# Changing a nanobody against an AlpA family regulator

The starting design is a 121-residue nanobody, modelled against an AlpA family transcriptional regulator from Gammaproteobacteria. All structures and binding outcomes here come from computation, not measurement.

Target sequence: MKAAINKKRLKQIVPLSDSTISRLEKQGKFPARFNLAGGVAWNLEEIEAWLDLQQKEGTGKEPNRKPDVRLRKARPVPL

Starting nanobody: QVQLVESGGGLVQAGGSLRLSCAASGRTDRLVISGWFRQAPGKEREFVAVVKLISGNTDYAHSVKGRFTISRDNAKNTVYLQMNSLKPEDTAVYYCAVSNSWNPYIEWDYWGQGTQVTVSS

Co-folded model of the target and the binder:
């Protein structure tokens, strides 16, 4: 384990809510957190690998997917 | 689809060593953990060792810590279990397992057929 990140840093690089991350972790679909000095951390290399796998999955499904500011205004209430 | 082939089992005298291999083939690009389990006659299958394929971090059952070493060769899609200082109580069928799941505490996706390890006194 060469680098570990806390939740603040994780949320800067993974744009998902806390509840979504927790649900995916329980389902085995997101890298598992571990205890580090009394707090929680993630292995950075695993998070980067997870992101790469997500990009591969998305590339084949929605080639014209673009950000739409109007759709973002309808974001669900945070859990 | 992932297929697993274990090898390296056999009969060995107490105090001896064996090295198990587990070669994975098929859709291996999404595998994130690999591990070894074992089942002795009349007992439940038990955890032996795990390696996280991305970070290289390992963990072991208390009964084998210091004697067994799990390692990986990602280029060959192969995981090894080096078993040293073997005891008769290590006698079991050893199963390799791998998973696309990041959570080692839920059911693992793919299992080998098992290889027998017998340790005689």
């Amino acid at each position: 384990m060469k680098a570990a990140i806390n939740k603040k840093r994780l949320k800067q690089i993974v744009p998902l809510s806390d509840s979504t991350i927790s649900r995916l972790e329980k389902q085995g679909k997101f890298p598992a957190r571990f205890n580090l000095a009394g707090g929680v951390a993630w292995n950075l290399e695993e998070i980067e690998a997870w992101l790469d796998l997500q990009q591969k999955e998305g590339t084949g499904k929605e080639p014209n997917r673009k950000p739409d500011v109007r759709l973002r205004k309808a974001r669900p209430v945070p859990l | 689809q992932v297929q697993l082939v274990e090898s390296g089992g056999g009969l060995v005298q107490a105090g001896g060593s064996l090295r198990l291999s587990c070669a994975a083939s098929g859709r291996t690009d999404r595998l994130v953990i690999s591990g070894w389990f074992r089942q002795a006659p009349g007992k439940e299958r038990e955890f032996v060792a795990v390696v996280k394929l991305i970070s290289g971090n390992t963990d072991y059952a208390h009964s084998v810590k210091g004697r067994f070493t799990i390692s990986r060769d990602n280029a060959k899609n192969t995981v090894y279990l080096q078993m040293n200082s073997l005891k008769p109580e290590d006698t079991a069928v050893y199963y390799c397992a791998v998973s696309n799941s990041w959570n080692p505490y839920i059911e693992w996706d793919y299992w080998g057929q098992g290889t027998q390890v017998t340790v005689s006194s």

Residues are numbered sequentially along each chain, not by an antibody scheme. In the nanobody's CDR3, Trp102 forms a backbone-to-backbone hydrogen bond with target Gly28 and nestles against target residues Gly28 to Pro31, Glu46 and Trp50. In CDR2, Ile54 rests on the target helix bearing Glu45, Glu46 and Ala49, and Ser55 also meets Glu46. In CDR1, Arg30 forms a salt bridge with target Glu57.

Every change is made in the nanobody. Each variant is built on and compared with the reference, the best design so far.

## Lys52→Ser

Lys52 in CDR2 only grazes target Glu46. If we introduce Lys52→Ser, should we expect the binder to improve?

No, expect a steep decline. The model cannot place this variant reliably. Losing a long, positive side chain near an acidic helix probably costs more than the light contact suggests.

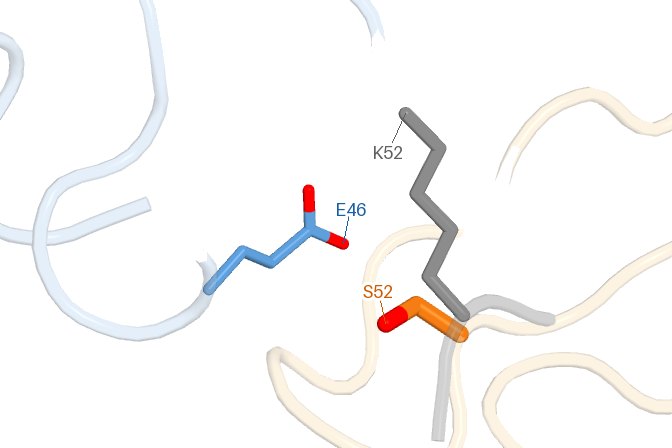
Lys52→Ser on the reference pose beside target Glu46, with the old side chain gray, the new one orange and target residues blue. Throughout, dashed lines are the polar contacts of just the one model drawn; the text follows the consensus of the predictions, so the two can differ.

## Ile54→Leu/Ile106→Arg

Ile54 lies against target Glu45, Glu46 and Ala49, while Ile106 in CDR3 brushes target Gln27 and Gly28. What is the verdict on Ile54→Leu/Ile106→Arg?

Strongly detrimental, by prediction. No dependable binding arrangement emerges. Either the altered shape or the added charge could be responsible.

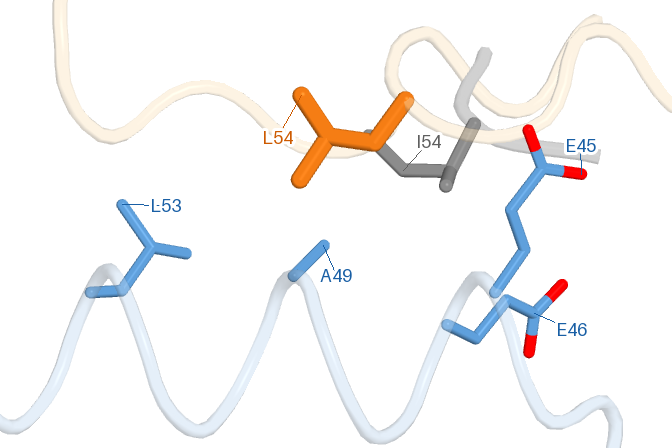
Ile54→Leu with target Glu45, Glu46, Ala49 and Leu53.

## Lys52→Val/Trp102→Phe

Lys52 sits at the edge of target Glu46, and Trp102 spans the target's Gly28 loop, Glu46 and Trp50. Should Lys52→Val/Trp102→Phe be considered a gain-of-binding variant?

No, it is predicted to lose heavily, and its placement is uncertain. Phenylalanine offers less surface, but valine also removes the charge at 52, so the blame cannot be divided.

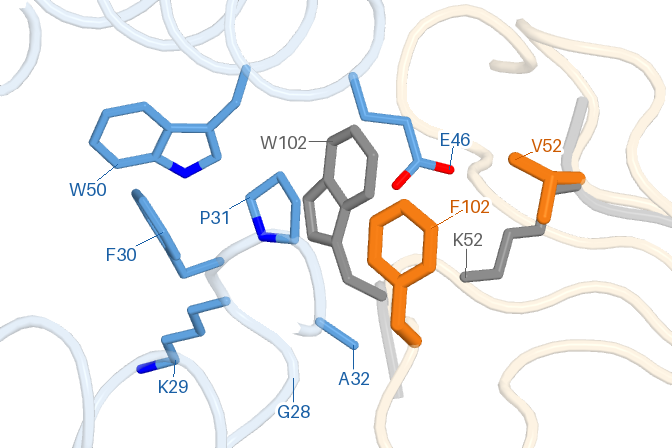
Lys52→Val/Trp102→Phe on the reference pose, with target Gly28 to Ala32, Glu46 and Trp50.

## Asp29→Glu

Asp29 in CDR1 makes glancing contact with target Leu53. How does binding shift, if at all, with Asp29→Glu?

Predicted binding hardly shifts. The nanobody repositions, but glutamate still only skims Leu53. An extra carbon with the same charge seems to matter little here.

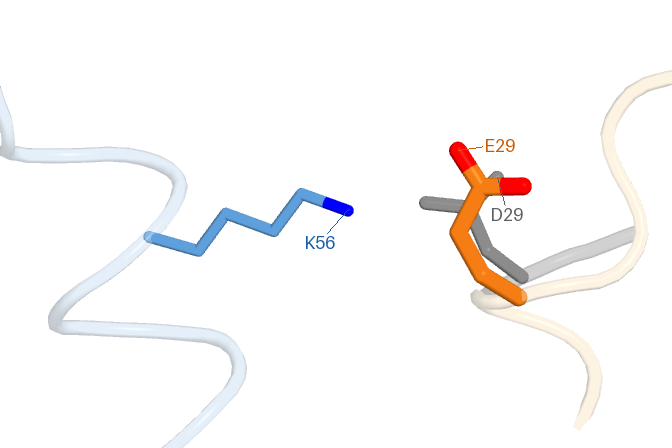
Asp29→Glu near target Lys56.

## Ile54→Leu

Ile54 covers target Glu45, Glu46 and Ala49. Should we expect improvement from Ile54→Leu alone?

No, expect a large decline. The model again finds no convincing fit, so this change suffices without Arg106. Leucine branches farther from the backbone than isoleucine, which suggests that shape matters against this helix.

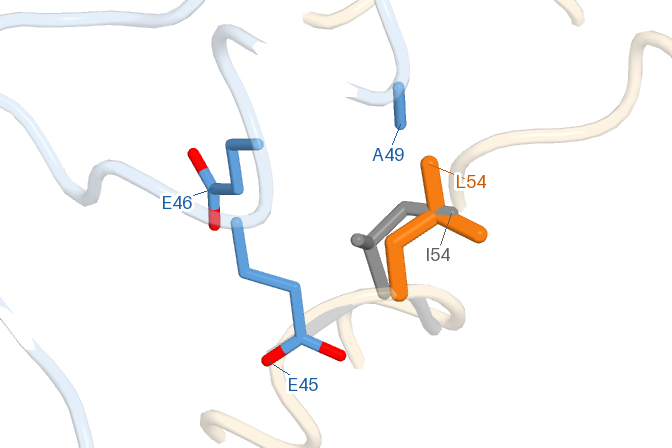
Ile54→Leu against target Glu45, Glu46 and Ala49.

## Arg30→Pro/Asn100→Asp

Arg30 pairs with target Glu57, and Asn100 in CDR3 lightly meets target Gly28. How does Arg30→Pro/Asn100→Asp fare?

It is predicted to be detrimental. The pose moves and Pro30 keeps no consistent contact. Three salt bridges appear, from nanobody Asp100, Arg27 and Asp29 to target Arg65, Glu57 and Lys56 respectively, yet they do not compensate. Proline may constrain CDR1 unfavorably, though this pair cannot establish that.

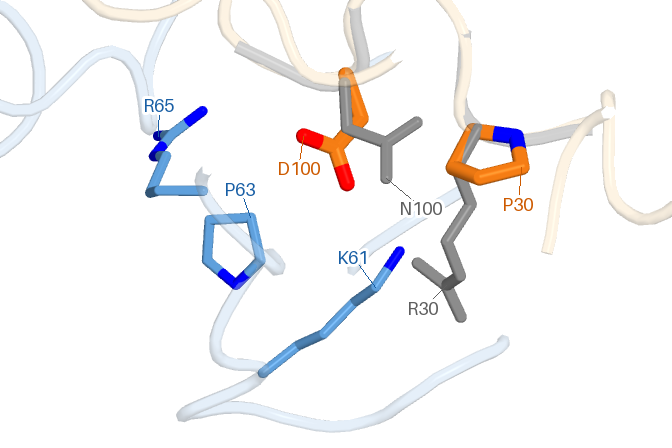
Arg30→Pro/Asn100→Asp in the variant's pose, with target Lys61, Pro63 and Arg65.

## Arg30→Gln/Asn100→Arg

The reference again has Arg30 bridging to target Glu57 and Asn100 brushing target Gly28. Does Arg30→Gln/Asn100→Arg gain binding?

No, the prediction is neutral. In a shifted pose, Gln30 grazes target Leu53 and Glu57, and Arg100 finds no lasting partner. The original salt bridge appears dispensable, at least in this combination.

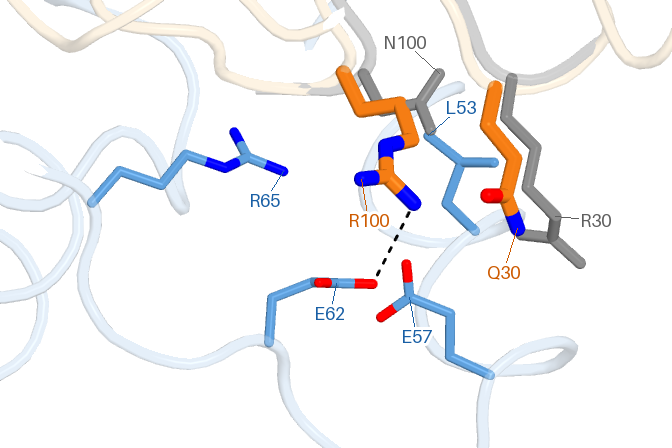
Arg30→Gln/Asn100→Arg in the variant's pose, with target Leu53, Glu57, Glu62 and Arg65.

## Asn100→Asp

Asn100 has only its faint contact with target Gly28. Which way does binding move with Asn100→Asp alone?

It is predicted to stay level. The pose adjusts and nanobody Ile106 settles against target Gln27, but Asp100 merely skims Gly28, without bridging to Arg65. This points to proline, alone or in combination, as the earlier pair's problem.

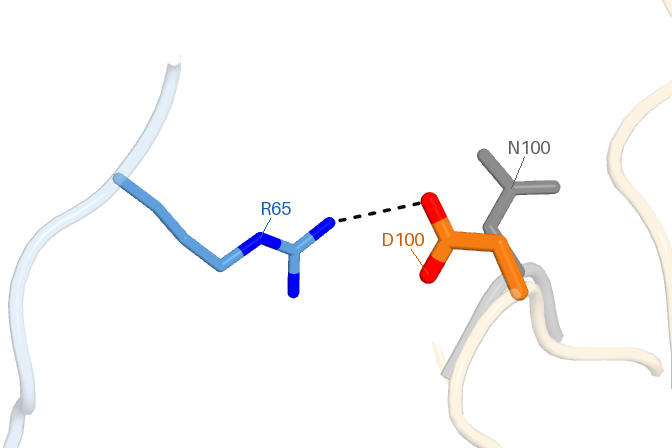
Asn100→Asp in the variant's pose, near target Arg65.

## Ser55→Arg

Ser55 rests against target Glu46. If we introduce Ser55→Arg, should the binder improve?

No, expect a decline. Arg55 lies against target Asn43 and Glu46 without forming a salt bridge. Nanobody Arg30, Phe37 and Phe47 gain contacts with target Leu53, Leu71 and Ala74 respectively. The bulkier side chain may push the nanobody into a less favorable position.

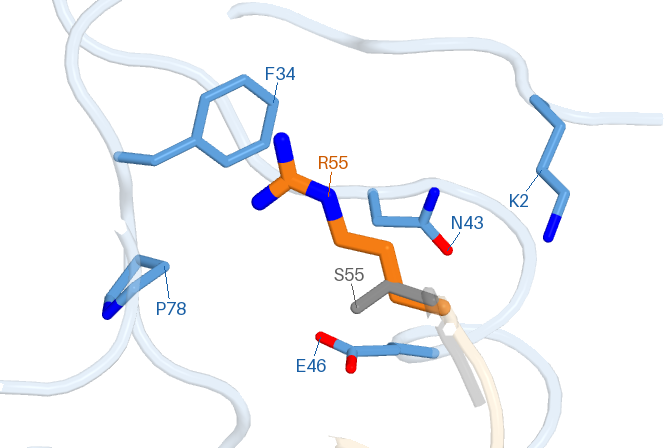
Ser55→Arg in the variant's pose, with target Lys2, Phe34, Asn43, Glu46 and Pro78.

## Lys52→Arg

Lys52 just reaches target Glu46. What is the verdict on Lys52→Arg?

Beneficial, by prediction, and this variant becomes the reference. Arg52 forms a salt bridge with Glu46. As the pose shifts, nanobody Ser55 hydrogen-bonds to Glu46 and Asn103 to the backbone of target Lys26. Arginine's longer reach and broad charged tip probably engage the carboxylate better than lysine does, while serine and valine offer neither reach nor charge.

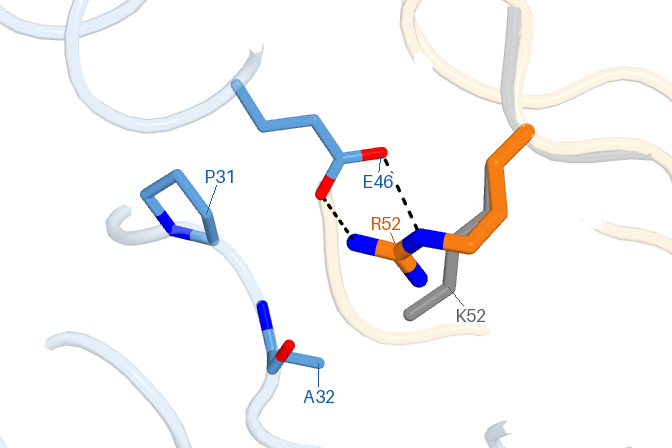
Lys52→Arg in the variant's pose, with target Pro31, Ala32 and Glu46.

## Asn103→Lys

Asn103 in CDR3 now hydrogen-bonds to the backbone of target Lys26. Is Asn103→Lys a gain-of-binding variant?

No, a large loss is predicted. The pose changes, and Lys103 leans on target Gly28 without that bond. A positive charge may be unwelcome near target Lys26 and Lys29, where a neutral amide fits.

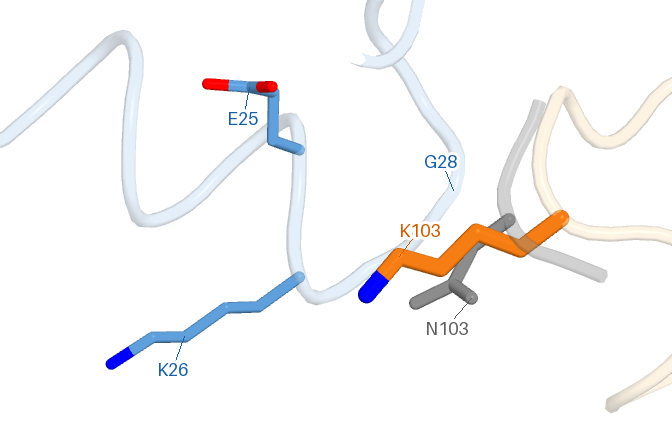
Asn103→Lys with target Glu25, Lys26 and Gly28.

## Tyr105→Glu

Tyr105 in CDR3 lies against target Arg75. Does binding shift with Tyr105→Glu?

Not appreciably, in the prediction. Glu105 only brushes target Pro76 and makes no salt bridge with Arg75. The aromatic ring seems to contribute little in this reference.

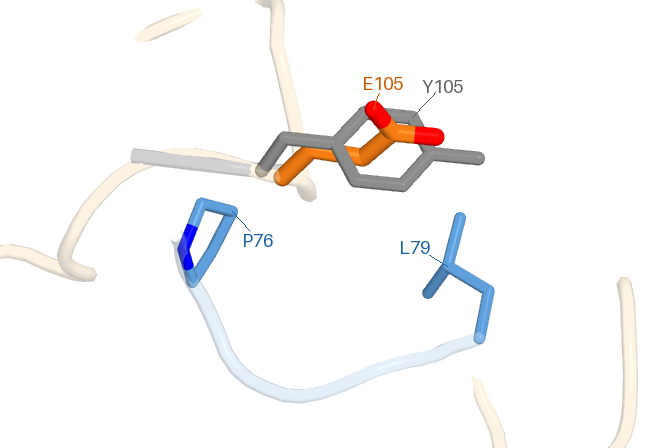
Tyr105→Glu in the variant's pose, with target Pro76 and Leu79.

## Ile54→Val/Thr58→Ser

Ile54 sits on target Glu45, Glu46 and Ala49, while Thr58 in CDR2 has no regular target contact. Should we expect improvement from Ile54→Val/Thr58→Ser?

No, expect no meaningful change. Despite a shifted pose, Val54 keeps all three contacts, and Ser58 stays unengaged. Valine branches at the beta carbon, like isoleucine and unlike leucine, which may be what this surface needs.

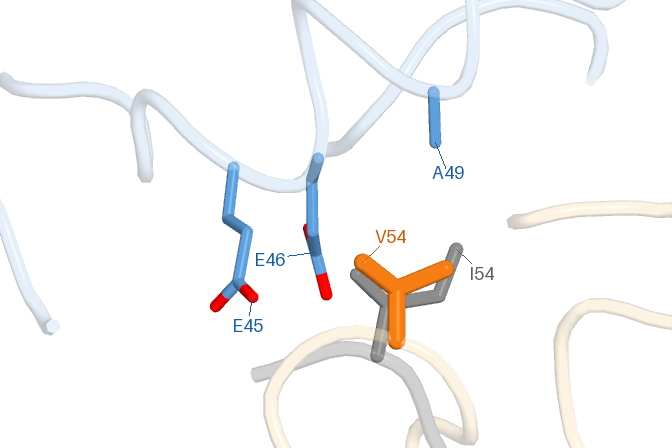
Ile54→Val against target Glu45, Glu46 and Ala49.

## Ser101→Trp/Asp109→Trp

In CDR3, Ser101 touches target Arg65 and Asp109 forms a salt bridge with it. What is the verdict on Ser101→Trp/Asp109→Trp?

Severely detrimental, as computed, with no trustworthy pose. Two large rings probably crowd this area, and a charge pair is removed too. Neither change is isolated.

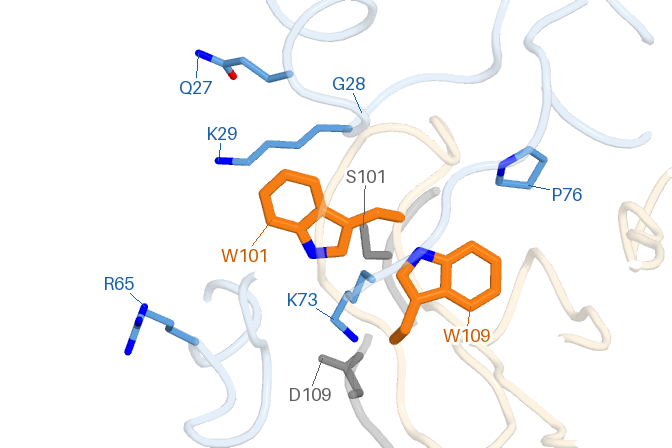
Ser101→Trp/Asp109→Trp with target Gln27, Gly28, Lys29, Arg65, Lys73 and Pro76.

## Asn103→Gln/Ile106→Leu

Asn103 bonds to the backbone of target Lys26, and Ile106 now rests on target Arg65. Does Asn103→Gln/Ile106→Leu gain binding?

Yes, it is predicted to gain, and both changes join Arg52 in the new reference. Gln103 hydrogen-bonds to the backbone of target Glu25 and contacts Gly28. Leu106 spreads across target Gln27, Arg65 and Pro67. Nanobody Arg27 gains a salt bridge with target Glu57, while Ser55 loses its hydrogen bond to Glu46. The longer neutral amide and broader packing may both help, but their shares are unknown.

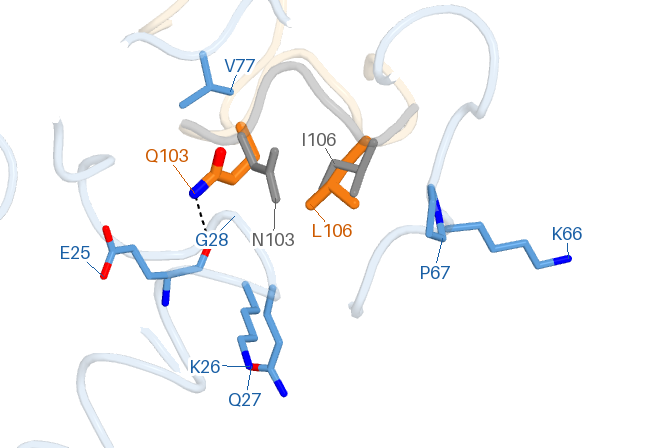
Asn103→Gln/Ile106→Leu with target Glu25 to Gly28, Lys66, Pro67 and Val77.

## Ile54→Asn/Asp59→Lys

Ile54 still covers target Glu45, Glu46 and Ala49, and Asp59 in CDR2 meets target Pro76. How does binding respond to Ile54→Asn/Asp59→Lys?

Predicted binding drops sharply, and the model cannot settle on a placement. Asparagine lacks the nonpolar, beta-branched shape, while lysine reverses a charge near the target's arginine-rich tail. Either could be at fault.

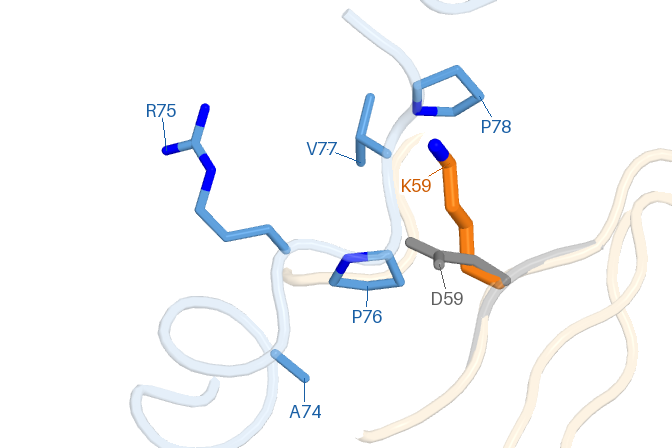
Asp59→Lys on the reference pose, beside target Ala74 to Pro78.

## Trp102→Leu/Glu107→Tyr

Trp102 holds its broad patch around target Gly28 and Trp50. Glu107 in CDR3 lies against target Lys66, their backbones hydrogen-bonded. Should we expect Trp102→Leu/Glu107→Tyr to improve the binder?

No, expect a major decline, with no reliable docking arrangement. Leucine probably cannot cover the tryptophan's footprint, though losing an acid beside Lys66 may also hurt.

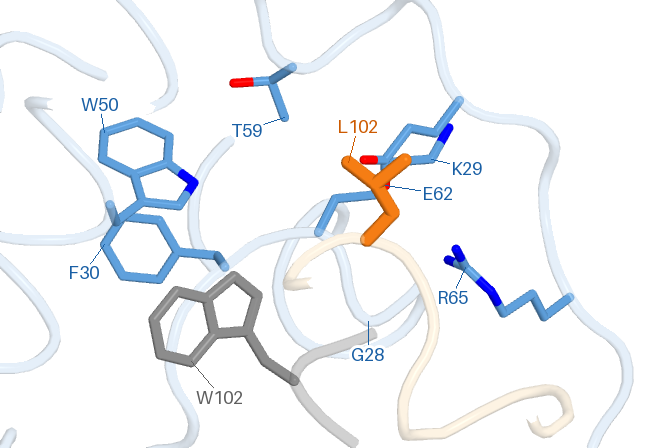
Trp102→Leu on the reference pose, with target Gly28, Lys29, Phe30, Trp50, Thr59, Glu62 and Arg65.

## Tyr105→Trp

Tyr105 now shares a backbone hydrogen bond with target Asp68 and rests on Arg72. What is the verdict on Tyr105→Trp?

Detrimental, by prediction. The pose moves and Trp105 holds no stable contact. Nanobody Gln103 gains a bond to the backbone of target Phe30, and Asp29 escapes the like charge of target Glu57. However, Arg27 loses its bridge to Glu57, and Phe37 loses contact with target Leu71. Since glutamate is tolerated in the previous reference, excess bulk is a plausible cause.

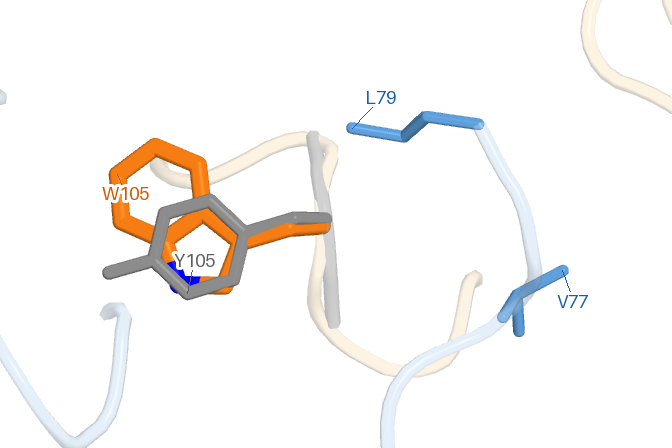
Tyr105→Trp in the variant's pose, with target Val77 and Leu79.

## The resulting design

The best design carries Lys52→Arg/Asn103→Gln/Ile106→Leu. It is predicted to bind far better than the start, with a confidently modelled interface.

Final sequence: QVQLVESGGGLVQAGGSLRLSCAASGRTDRLVISGWFRQAPGKEREFVAVVRLISGNTDYAHSVKGRFTISRDNAKNTVYLQMNSLKPEDTAVYYCAVSNSWQPYLEWDYWGQGTQVTVSS

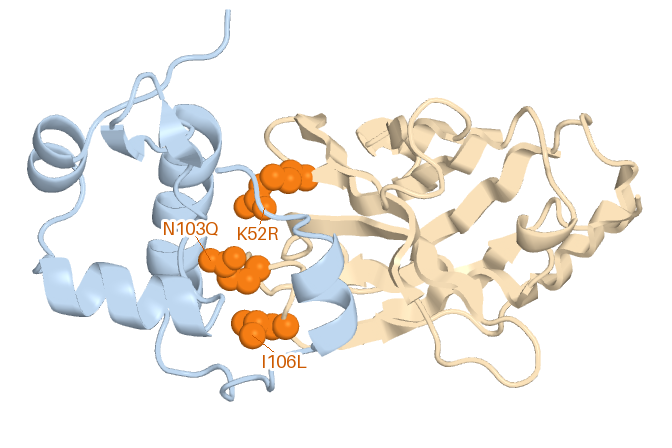
The final complex, with the target pale blue, the nanobody pale orange and the changed side chains as orange spheres.

## What this target wants from a binder

At the target's acidic helix, the predictions favor arginine at nanobody position 52 to pair with Glu46, a beta-branched isoleucine or valine at 54, and a small serine at 55.

At the target's Gly28 loop, they favor keeping Trp102, although its replacements appear only in pairs. They also favor a neutral amide at 103 that bonds to the target backbone, with Gln103 and Leu106 together doing best. Nanobody Ser101, Glu107 and Asp109 engage target Arg65 and Lys66 and look worth retaining.

Around this core, nanobody Arg27 and Arg30 pair with target Glu57, and framework residues Phe37, Glu44 and Phe47 meet the target's tail. Nanobody positions 29, 58 and 100 appear more forgiving.

The predictions disfavor serine at 52, leucine at 54, arginine at 55, lysine at 103, tryptophan at 105 and probably proline at 30. Extra bulk or additional salt bridges do not by themselves bring better predicted binding.